# Designing a minibinder against YdgT

YdgT is a transcription modulator from Enterobacteriaceae. The site addressed here is a largely helical surface that mixes charged, polar and hydrophobic side chains. All structures and binding effects below are model predictions, not experimental findings.

Target sequence: MTVLDYLLKFRKISSLESLEKLFDHLNYSLTDTQEIVNMHRAADHRRAELVSGGKLFDVGQVPKSVWRFVQ

Starting binder, 91 residues: DVDALIAELKAALKSKGARDIKDVIKAVRRLKAEYIDQHLPKHKDDAEFNRAVEAKREELYYIAAELIILLKKKKKKKKKKKKKKKKKKKD

A model of the two together, with the target as the first chain:
């Protein structure tokens, strides 16, 4: 699955709490390096969207100031 | 410094080994946040900031994935040892 594929899965989630539960599950279930990387990148992107009130950003288009609030 | 923290994390996982995936994820996510905080004042425009931050985030994503896979391999080795010990007892 690509970064975009994981992002679309995460976009079905509207809260950070629910996102973190799915993220935790995927870390235990995934066994391929590239899949884990793609998933982690998509999760950070979705975290950025959720801390911005659910605003959707294209990949690579998250504003500088938003990343400060992503943990 | 973020690079020093990465080396320290890798060394701790190799020496002790028996940390869980949540500990690795928490440590790597902290490093990403610290790197972003260090770079916010260094770059005047969003494009330059995004390029610098993106490269480091990419590196940290691969480090996290490698460490997660390392932990899974260690757990798999422990399970194999237990299965071999049980087979010896049956004989």
């Amino acid at each position: 699955m690509t970064v975009l594929d994981y992002l679309l899965k995460f976009r079905k989630i509207s809260s950070l709490e629910s996102l973190e539960k799915l993220f935790d599950h995927l870390n235990y279930s995934l066994t391929d390096t590239q899949e884990i990387v793609n998933m982690h990148r998509a999760a950070d992107h979705r975290r950025a969207e959720l801390v911005s009130g659910g605003k959707l950003f294209d990949v690579g288009q998250v504003p500088k100031s938003v990343w400060r609030f992503v943990q | 410094d973020v690079d020093a923290l990465i080396a320290e994390l890798k060394a701790a996982l190799k020496s002790k080994g028996a940390r869980d995936i949540k500990d690795v994820i928490k440590a790597v996510r902290r490093l990403k946040a610290e790197y972003i905080d260090q770079h916010l004042p260094k770059h005047k425009d969003d494009a330059e900031f995004n390029r610098a931050v993106e490269a480091k985030r990419e590196e940290l994503y691969y480090i996290a994935a490698e460490l997660i896979i390392l932990l899974k391999k260690k757990k798999k080795k422990k399970k194999k040892k237990k299965k071999k010990k049980k087979k010896k007892k049956k004989d």

Each variant is built on, and compared with, the best design so far, called the incumbent. Residues belong to the binder unless marked as the target's.

## Variant 1

Problem: With valine in place of Ile25, aspartate in place of Pro41 and methionine in place of Arg57, would the binder lose grip?

Solution: No, its predicted grip tightens, making this the incumbent. In helix 2, Val25 keeps target Phe23 but gives up target Asn27. In helix 3, Met57 retains target Trp67 and adds target Asp44. Loop residue 41 has no lasting contact either way. No swap can be credited alone.

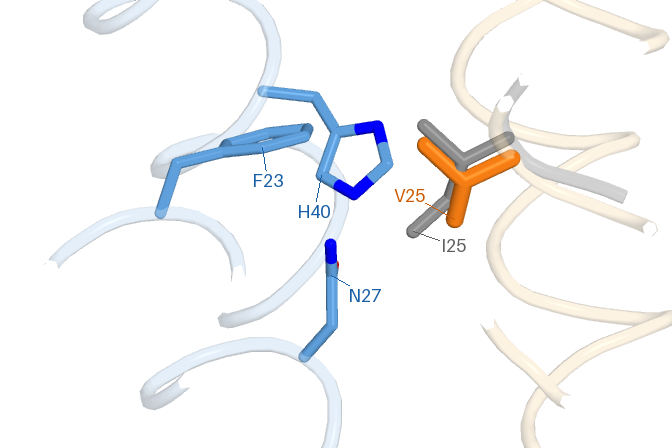
Valine in place of Ile25 near target Phe23, Asn27 and His40, with the old side chain gray, the new orange and the target blue. Each close-up shows one of several predicted models, with close polar atoms joined by dashes; the text follows the consensus of the predictions, so the two can differ.

## Variant 2

Problem: If the incumbent acquires serine in place of Val25, glutamine in place of Arg29, asparagine in place of Tyr61 and tyrosine in place of Ile68, which way does binding move?

Solution: Downward, the model suggests. Gln29 loses arginine's salt bridge to target Glu20, and Ser25 leaves target Phe23. Asn61 hydrogen-bonds to target His40 and Asp44 but no longer covers target Arg41. New contacts, including Tyr68's with target Asn27 and His40, apparently cannot compensate.

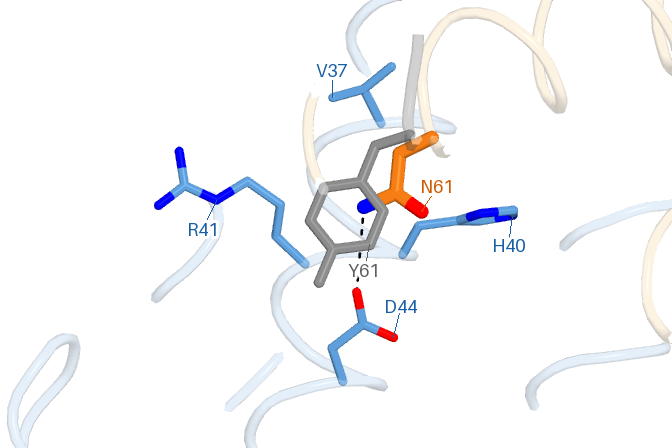
Asparagine in place of Tyr61, with target Val37, His40, Arg41 and Asp44.

## Variant 3

Problem: A colleague expects poorer binding with leucine in place of Tyr35, valine in place of Ile36, valine in place of Leu40 and serine in place of Asp45. Is that so?

Solution: No, predicted binding is stronger, and this becomes the incumbent. Val36 preserves the contact with target Trp67, though Met57 leaves the interface. Val40 and Asp46 gain hydrogen bonds with target Lys64, and Asp46 meets target Pro63. A better-seated loop may explain the gain.

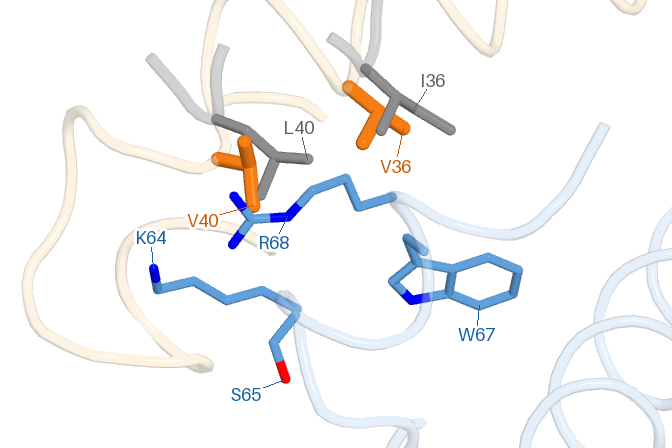
Valines in place of Leu40 and Ile36, with target Lys64, Ser65, Trp67 and Arg68.

## Variant 4

Problem: How does a variant with histidine in place of Phe49, proline in place of Ala65 and phenylalanine in place of Ile68 stack up?

Solution: Far behind in predicted binding. Phe49 lies against target Lys64 and Trp67, whereas His49 holds neither, and the backbone hydrogen bonds from Val40 and His43 to target Lys64 vanish. Pro65 and Phe68 add contacts, but proline may strain helix 3.

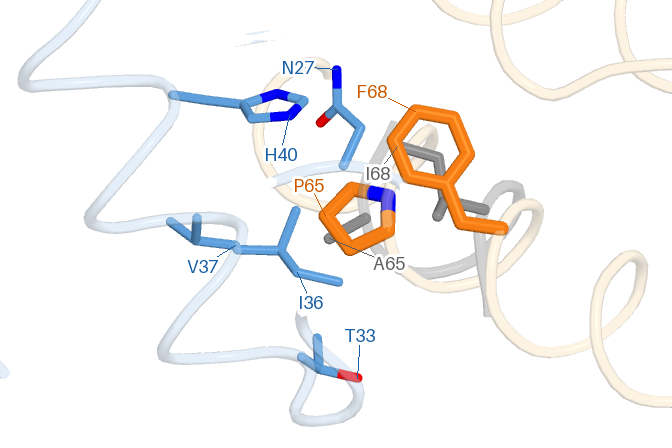
Proline in place of Ala65 and phenylalanine in place of Ile68, with target Asn27, Thr33, Ile36, Val37 and His40.

## Variant 5

Problem: Is binding lower or higher with alanine in place of Asp20, threonine in place of Ile21, threonine in place of Ser45 and asparagine in place of Glu58?

Solution: Neither; the prediction is essentially unchanged, so the incumbent stays. Positions 20 and 21 both release target Tyr28, while Asn58 gains a hydrogen bond to target Arg41. These changes may cancel, or each may matter little.

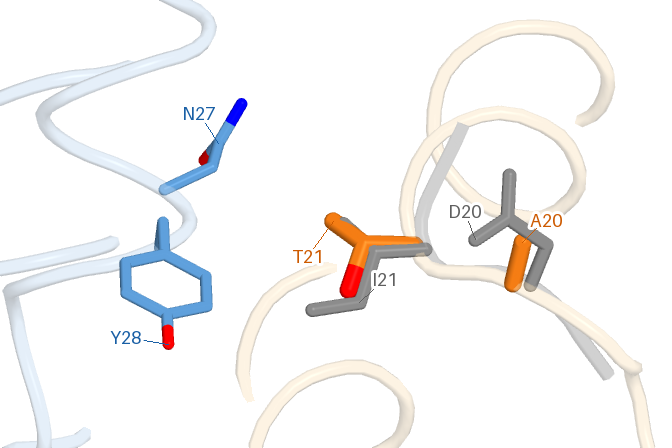
Threonine in place of Ile21 and alanine in place of Asp20, with target Asn27 and Tyr28.

## Variant 6

Problem: Would alanine in place of Asp20, serine in place of Lys44, isoleucine in place of Glu58 and valine in place of Ile68 cost grip?

Solution: Yes, the modelled grip loosens. The shorter Val68 only grazes target Ile36, Ile58 loses a faint contact with target Arg41, and Tyr61 slips off target Val37. Ala20 is tolerated in variant 5, so thinner packing along helix 3 is the likelier cause.

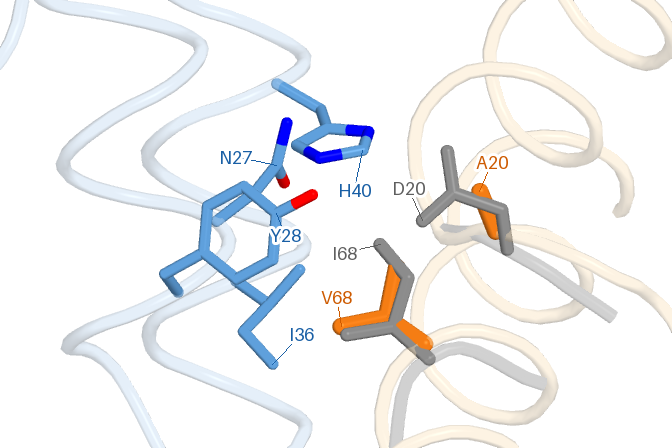
Valine in place of Ile68 and alanine in place of Asp20, with target Asn27, Tyr28, Ile36 and His40.

## Variant 7

Problem: Where does binding go with threonine in place of Val36, tryptophan in place of Phe49 and tyrosine in place of Lys72?

Solution: Sharply downward, by prediction. Lys72 in helix 3 hydrogen-bonds to the backbone of target Asn27, Tyr28 and Leu30, a good use of its charged amine. Tyr72 merely rests on target Thr31. Thr36 and Trp49 keep their predecessors' partners, which points toward position 72, although tryptophan's bulk may contribute.

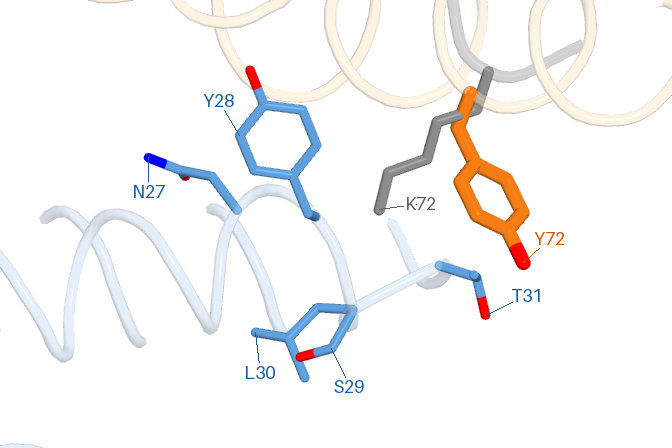
Tyrosine in place of Lys72, with target Asn27 through Thr31.

## Variant 8

Problem: Is a colleague right to expect weaker binding with leucine in place of Arg29, leucine in place of Phe49, threonine in place of Ala64 and valine in place of Ile69?

Solution: Yes, predicted binding is much weaker. Leu29 can form neither the salt bridge to target Glu20 nor the hydrogen bond to target Gln71's backbone. Leu49 misses target Trp67, and Val69 only brushes target Thr33 and Ile36. The blame may be shared.

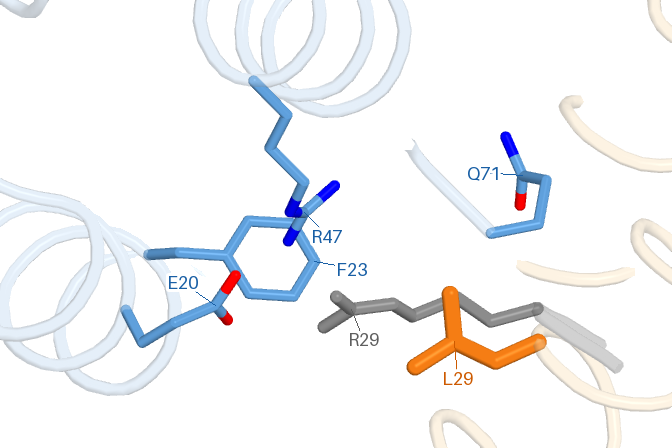
Leucine in place of Arg29, with target Glu20, Phe23, Arg47 and Gln71.

## Variant 9

Problem: How do leucine in place of Ile21, leucine in place of Lys32 and arginine in place of Lys44 compare with the incumbent?

Solution: The model puts them behind it. Leu32 forfeits helix 2's salt bridge to target Asp44, and Leu21 sits only loosely by target Asn27 and Tyr28. Since variant 5 tolerates a change at 21, the lost charge pair is the stronger suspect.

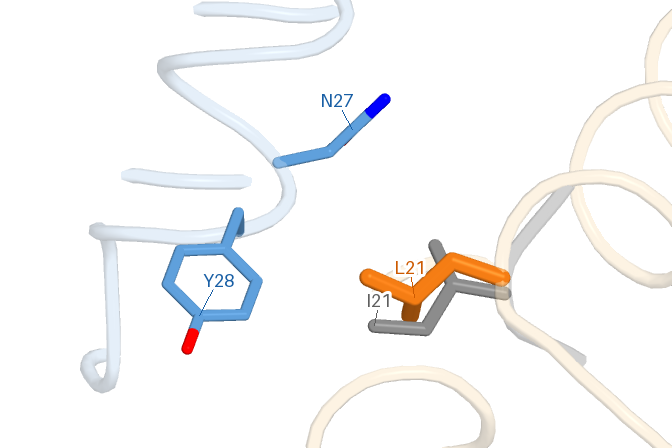
Leucine in place of Ile21, with target Asn27 and Tyr28.

## Variant 10

Problem: Does binding fall or rise with serine in place of Lys22, arginine in place of Lys44, histidine in place of Asp46 and aspartate in place of Glu58?

Solution: It is predicted to fall. Ser22 drops a salt bridge to target Asp24. His46 lies against target Gln61, Pro63 and Lys64 but lacks aspartate's hydrogen bond to that lysine's backbone. A new salt bridge from Asp58 to target Arg41 seems insufficient recompense.

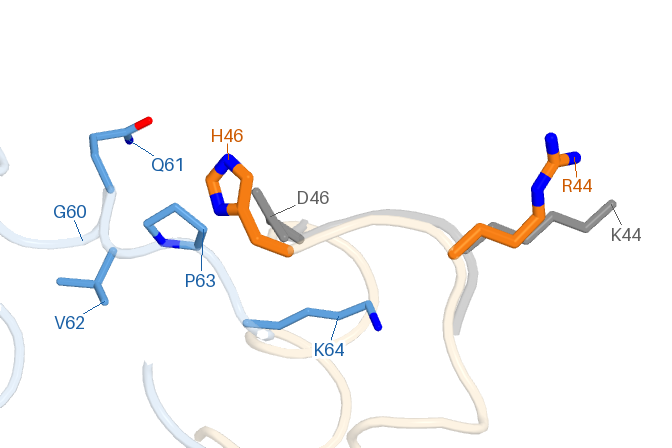
Histidine in place of Asp46 and arginine in place of Lys44, with target Gly60 through Lys64.

## Variant 11

Problem: Would the binder lose grip with threonine in place of Val25, glutamine in place of Val40, tryptophan in place of Ser45 and aspartate in place of Glu58?

Solution: Yes, its computed grip slackens. Gln40 hydrogen-bonds to target Lys64 but loses valine's packing against that residue and target Arg68. Asp41's salt bridge to target Arg68 and His43's hydrogen bond to target Lys64 also go. Loop disturbance probably outweighs the contacts Trp45 and Asp58 gain.

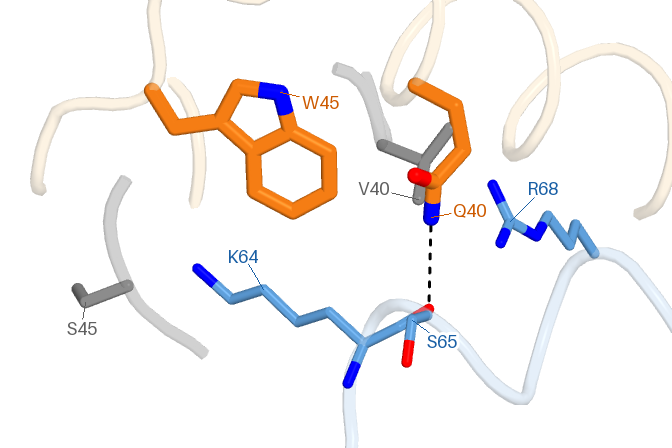
Glutamine in place of Val40 and tryptophan in place of Ser45, with target Lys64, Ser65 and Arg68.

## Variant 12

Problem: Which way would lysine in place of Asp20, threonine in place of Val25, phenylalanine in place of Arg29 and arginine in place of Lys72 move binding?

Solution: Steeply downward, the model indicates. Phe29 rests on target Gln71 without arginine's salt bridge or hydrogen bond, and Lys20 releases target Tyr28. Arg72 keeps the backbone bonds to target Tyr28 and Leu30 but misses target Asn27. Position 29 plausibly accounts for much of the loss.

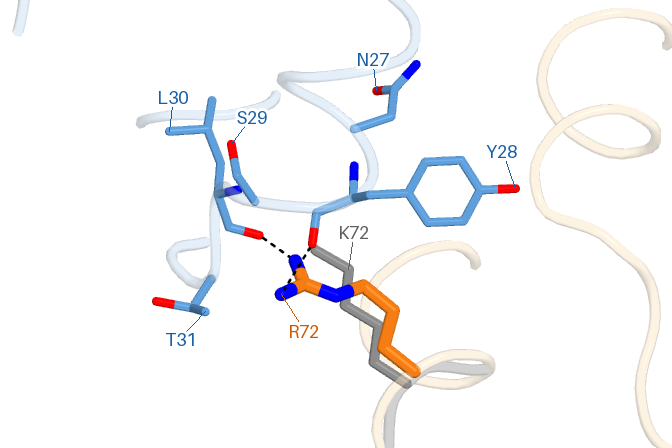
Arginine in place of Lys72, with target Asn27 through Thr31.

## Variant 13

Problem: A colleague anticipates poorer binding from aspartate in place of His43, glutamate in place of Lys44, serine in place of Tyr61 and methionine in place of Lys72. Do you agree?

Solution: Yes, and so does the prediction. Little Ser61 reaches neither target Arg41 nor Asp44. Met72 still lies against target Tyr28, but its side chain cannot donate hydrogen bonds. Lys42 and Glu44 take over His43's backbone bonding to target Lys64, so helix 3 looks more responsible.

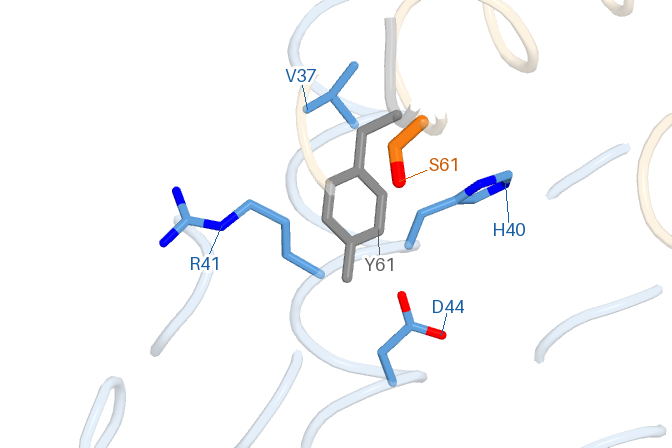
Serine in place of Tyr61, with target Val37, His40, Arg41 and Asp44.

## Variant 14

Problem: How does a variant with arginine in place of Lys32, lysine in place of Asp46, glutamine in place of Asn50 and glutamate in place of Lys72 measure up?

Solution: It trails in modelled binding. Arg32 preserves the salt bridge to target Asp44, and Gln50 bonds to target Gly60's backbone. Both charge reversals, however, lose contacts: Lys46 leaves target Pro63 and Lys64, and Glu72 cannot donate to backbone carbonyls.

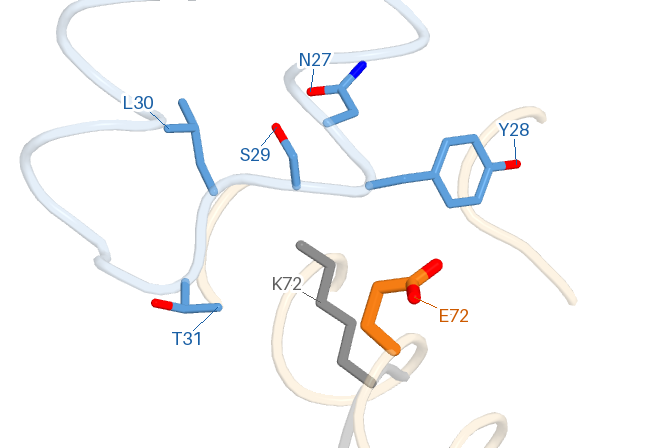
Glutamate in place of Lys72, with target Asn27 through Thr31.

## Variant 15

Problem: Is binding lower or higher with methionine in place of Lys22, threonine in place of Val36, arginine in place of Lys44 and valine in place of Ile68?

Solution: Neither; it is predicted to hold level, and the incumbent remains. Met22 trades a salt bridge for packing across target Phe23, Asp24, Asn27 and Tyr28. Thr36 keeps target Trp67, and here Val68 keeps target Ile36. Thr36, Arg44 and Val68 therefore seem unlikely to explain earlier losses alone.

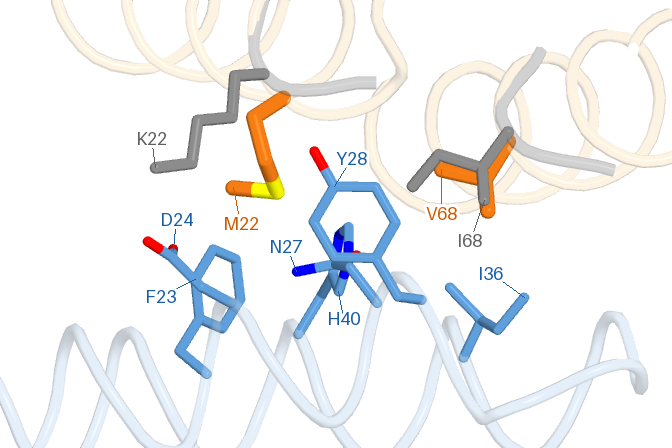
Methionine in place of Lys22 and valine in place of Ile68, with target Phe23, Asp24, Asn27, Tyr28, Ile36 and His40.

## Variant 16

Problem: Would glutamine in place of Asp46, alanine in place of Phe49 and leucine in place of Asn50 loosen the grip?

Solution: Yes, greatly, according to the model. Gln46 and Ala49 both lose hold of the target. Leu50 meets target Lys64, but Val40 and His43 lose their hydrogen bonds to it. As in variant 4, this suggests that the ring at 49 helps seat the loop.

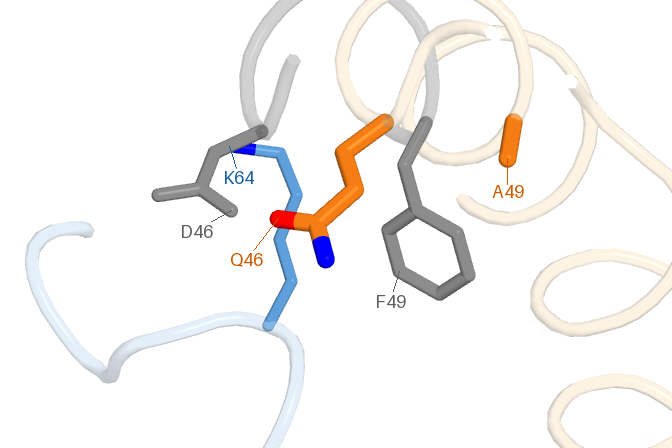
Glutamine in place of Asp46 and alanine in place of Phe49 near target Lys64, with the old binder laid onto the new pose.

## What YdgT wants from a binder

The best design is variant 3, which also carries the swaps of variant 1. It is predicted to bind better than the start, with a confidently modelled interface.

Final sequence: DVDALIAELKAALKSKGARDIKDVVKAVRRLKAELVDQHVDKHKSDAEFNRAVEAKMEELYYIAAELIILLKKKKKKKKKKKKKKKKKKKD

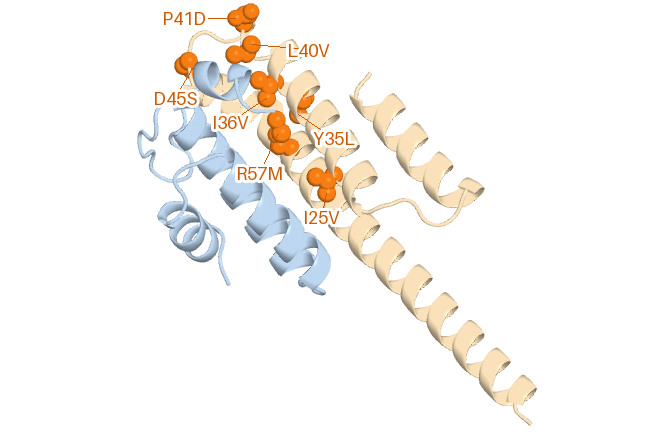
The final complex, with the target pale blue, the binder pale orange and side chains differing from the start as orange spheres.

Swaps always come in groups, so individual roles are inferred. The predictions favor phenylalanine at 49 against target Lys64 and Trp67, supported by a compact Val40 and by Asp46 bonding to the target backbone. They favor positive side chains at 29 for target Glu20 and at 32 for target Asp44, and lysine at 72 for the backbone around target Tyr28. Helix 3 appears to need the broad Tyr61 across target Val37, His40, Arg41 and Asp44, with hydrophobic residues at 65, 68 and 69 covering target Thr33 and Ile36.

Positions 20, 22 and 36 look more forgiving. The predictions argue against replacing Phe49, Tyr61 or Lys72, removing the charge at 29, 32 or 46, and accepting new contacts that unseat the loop beside target Lys64.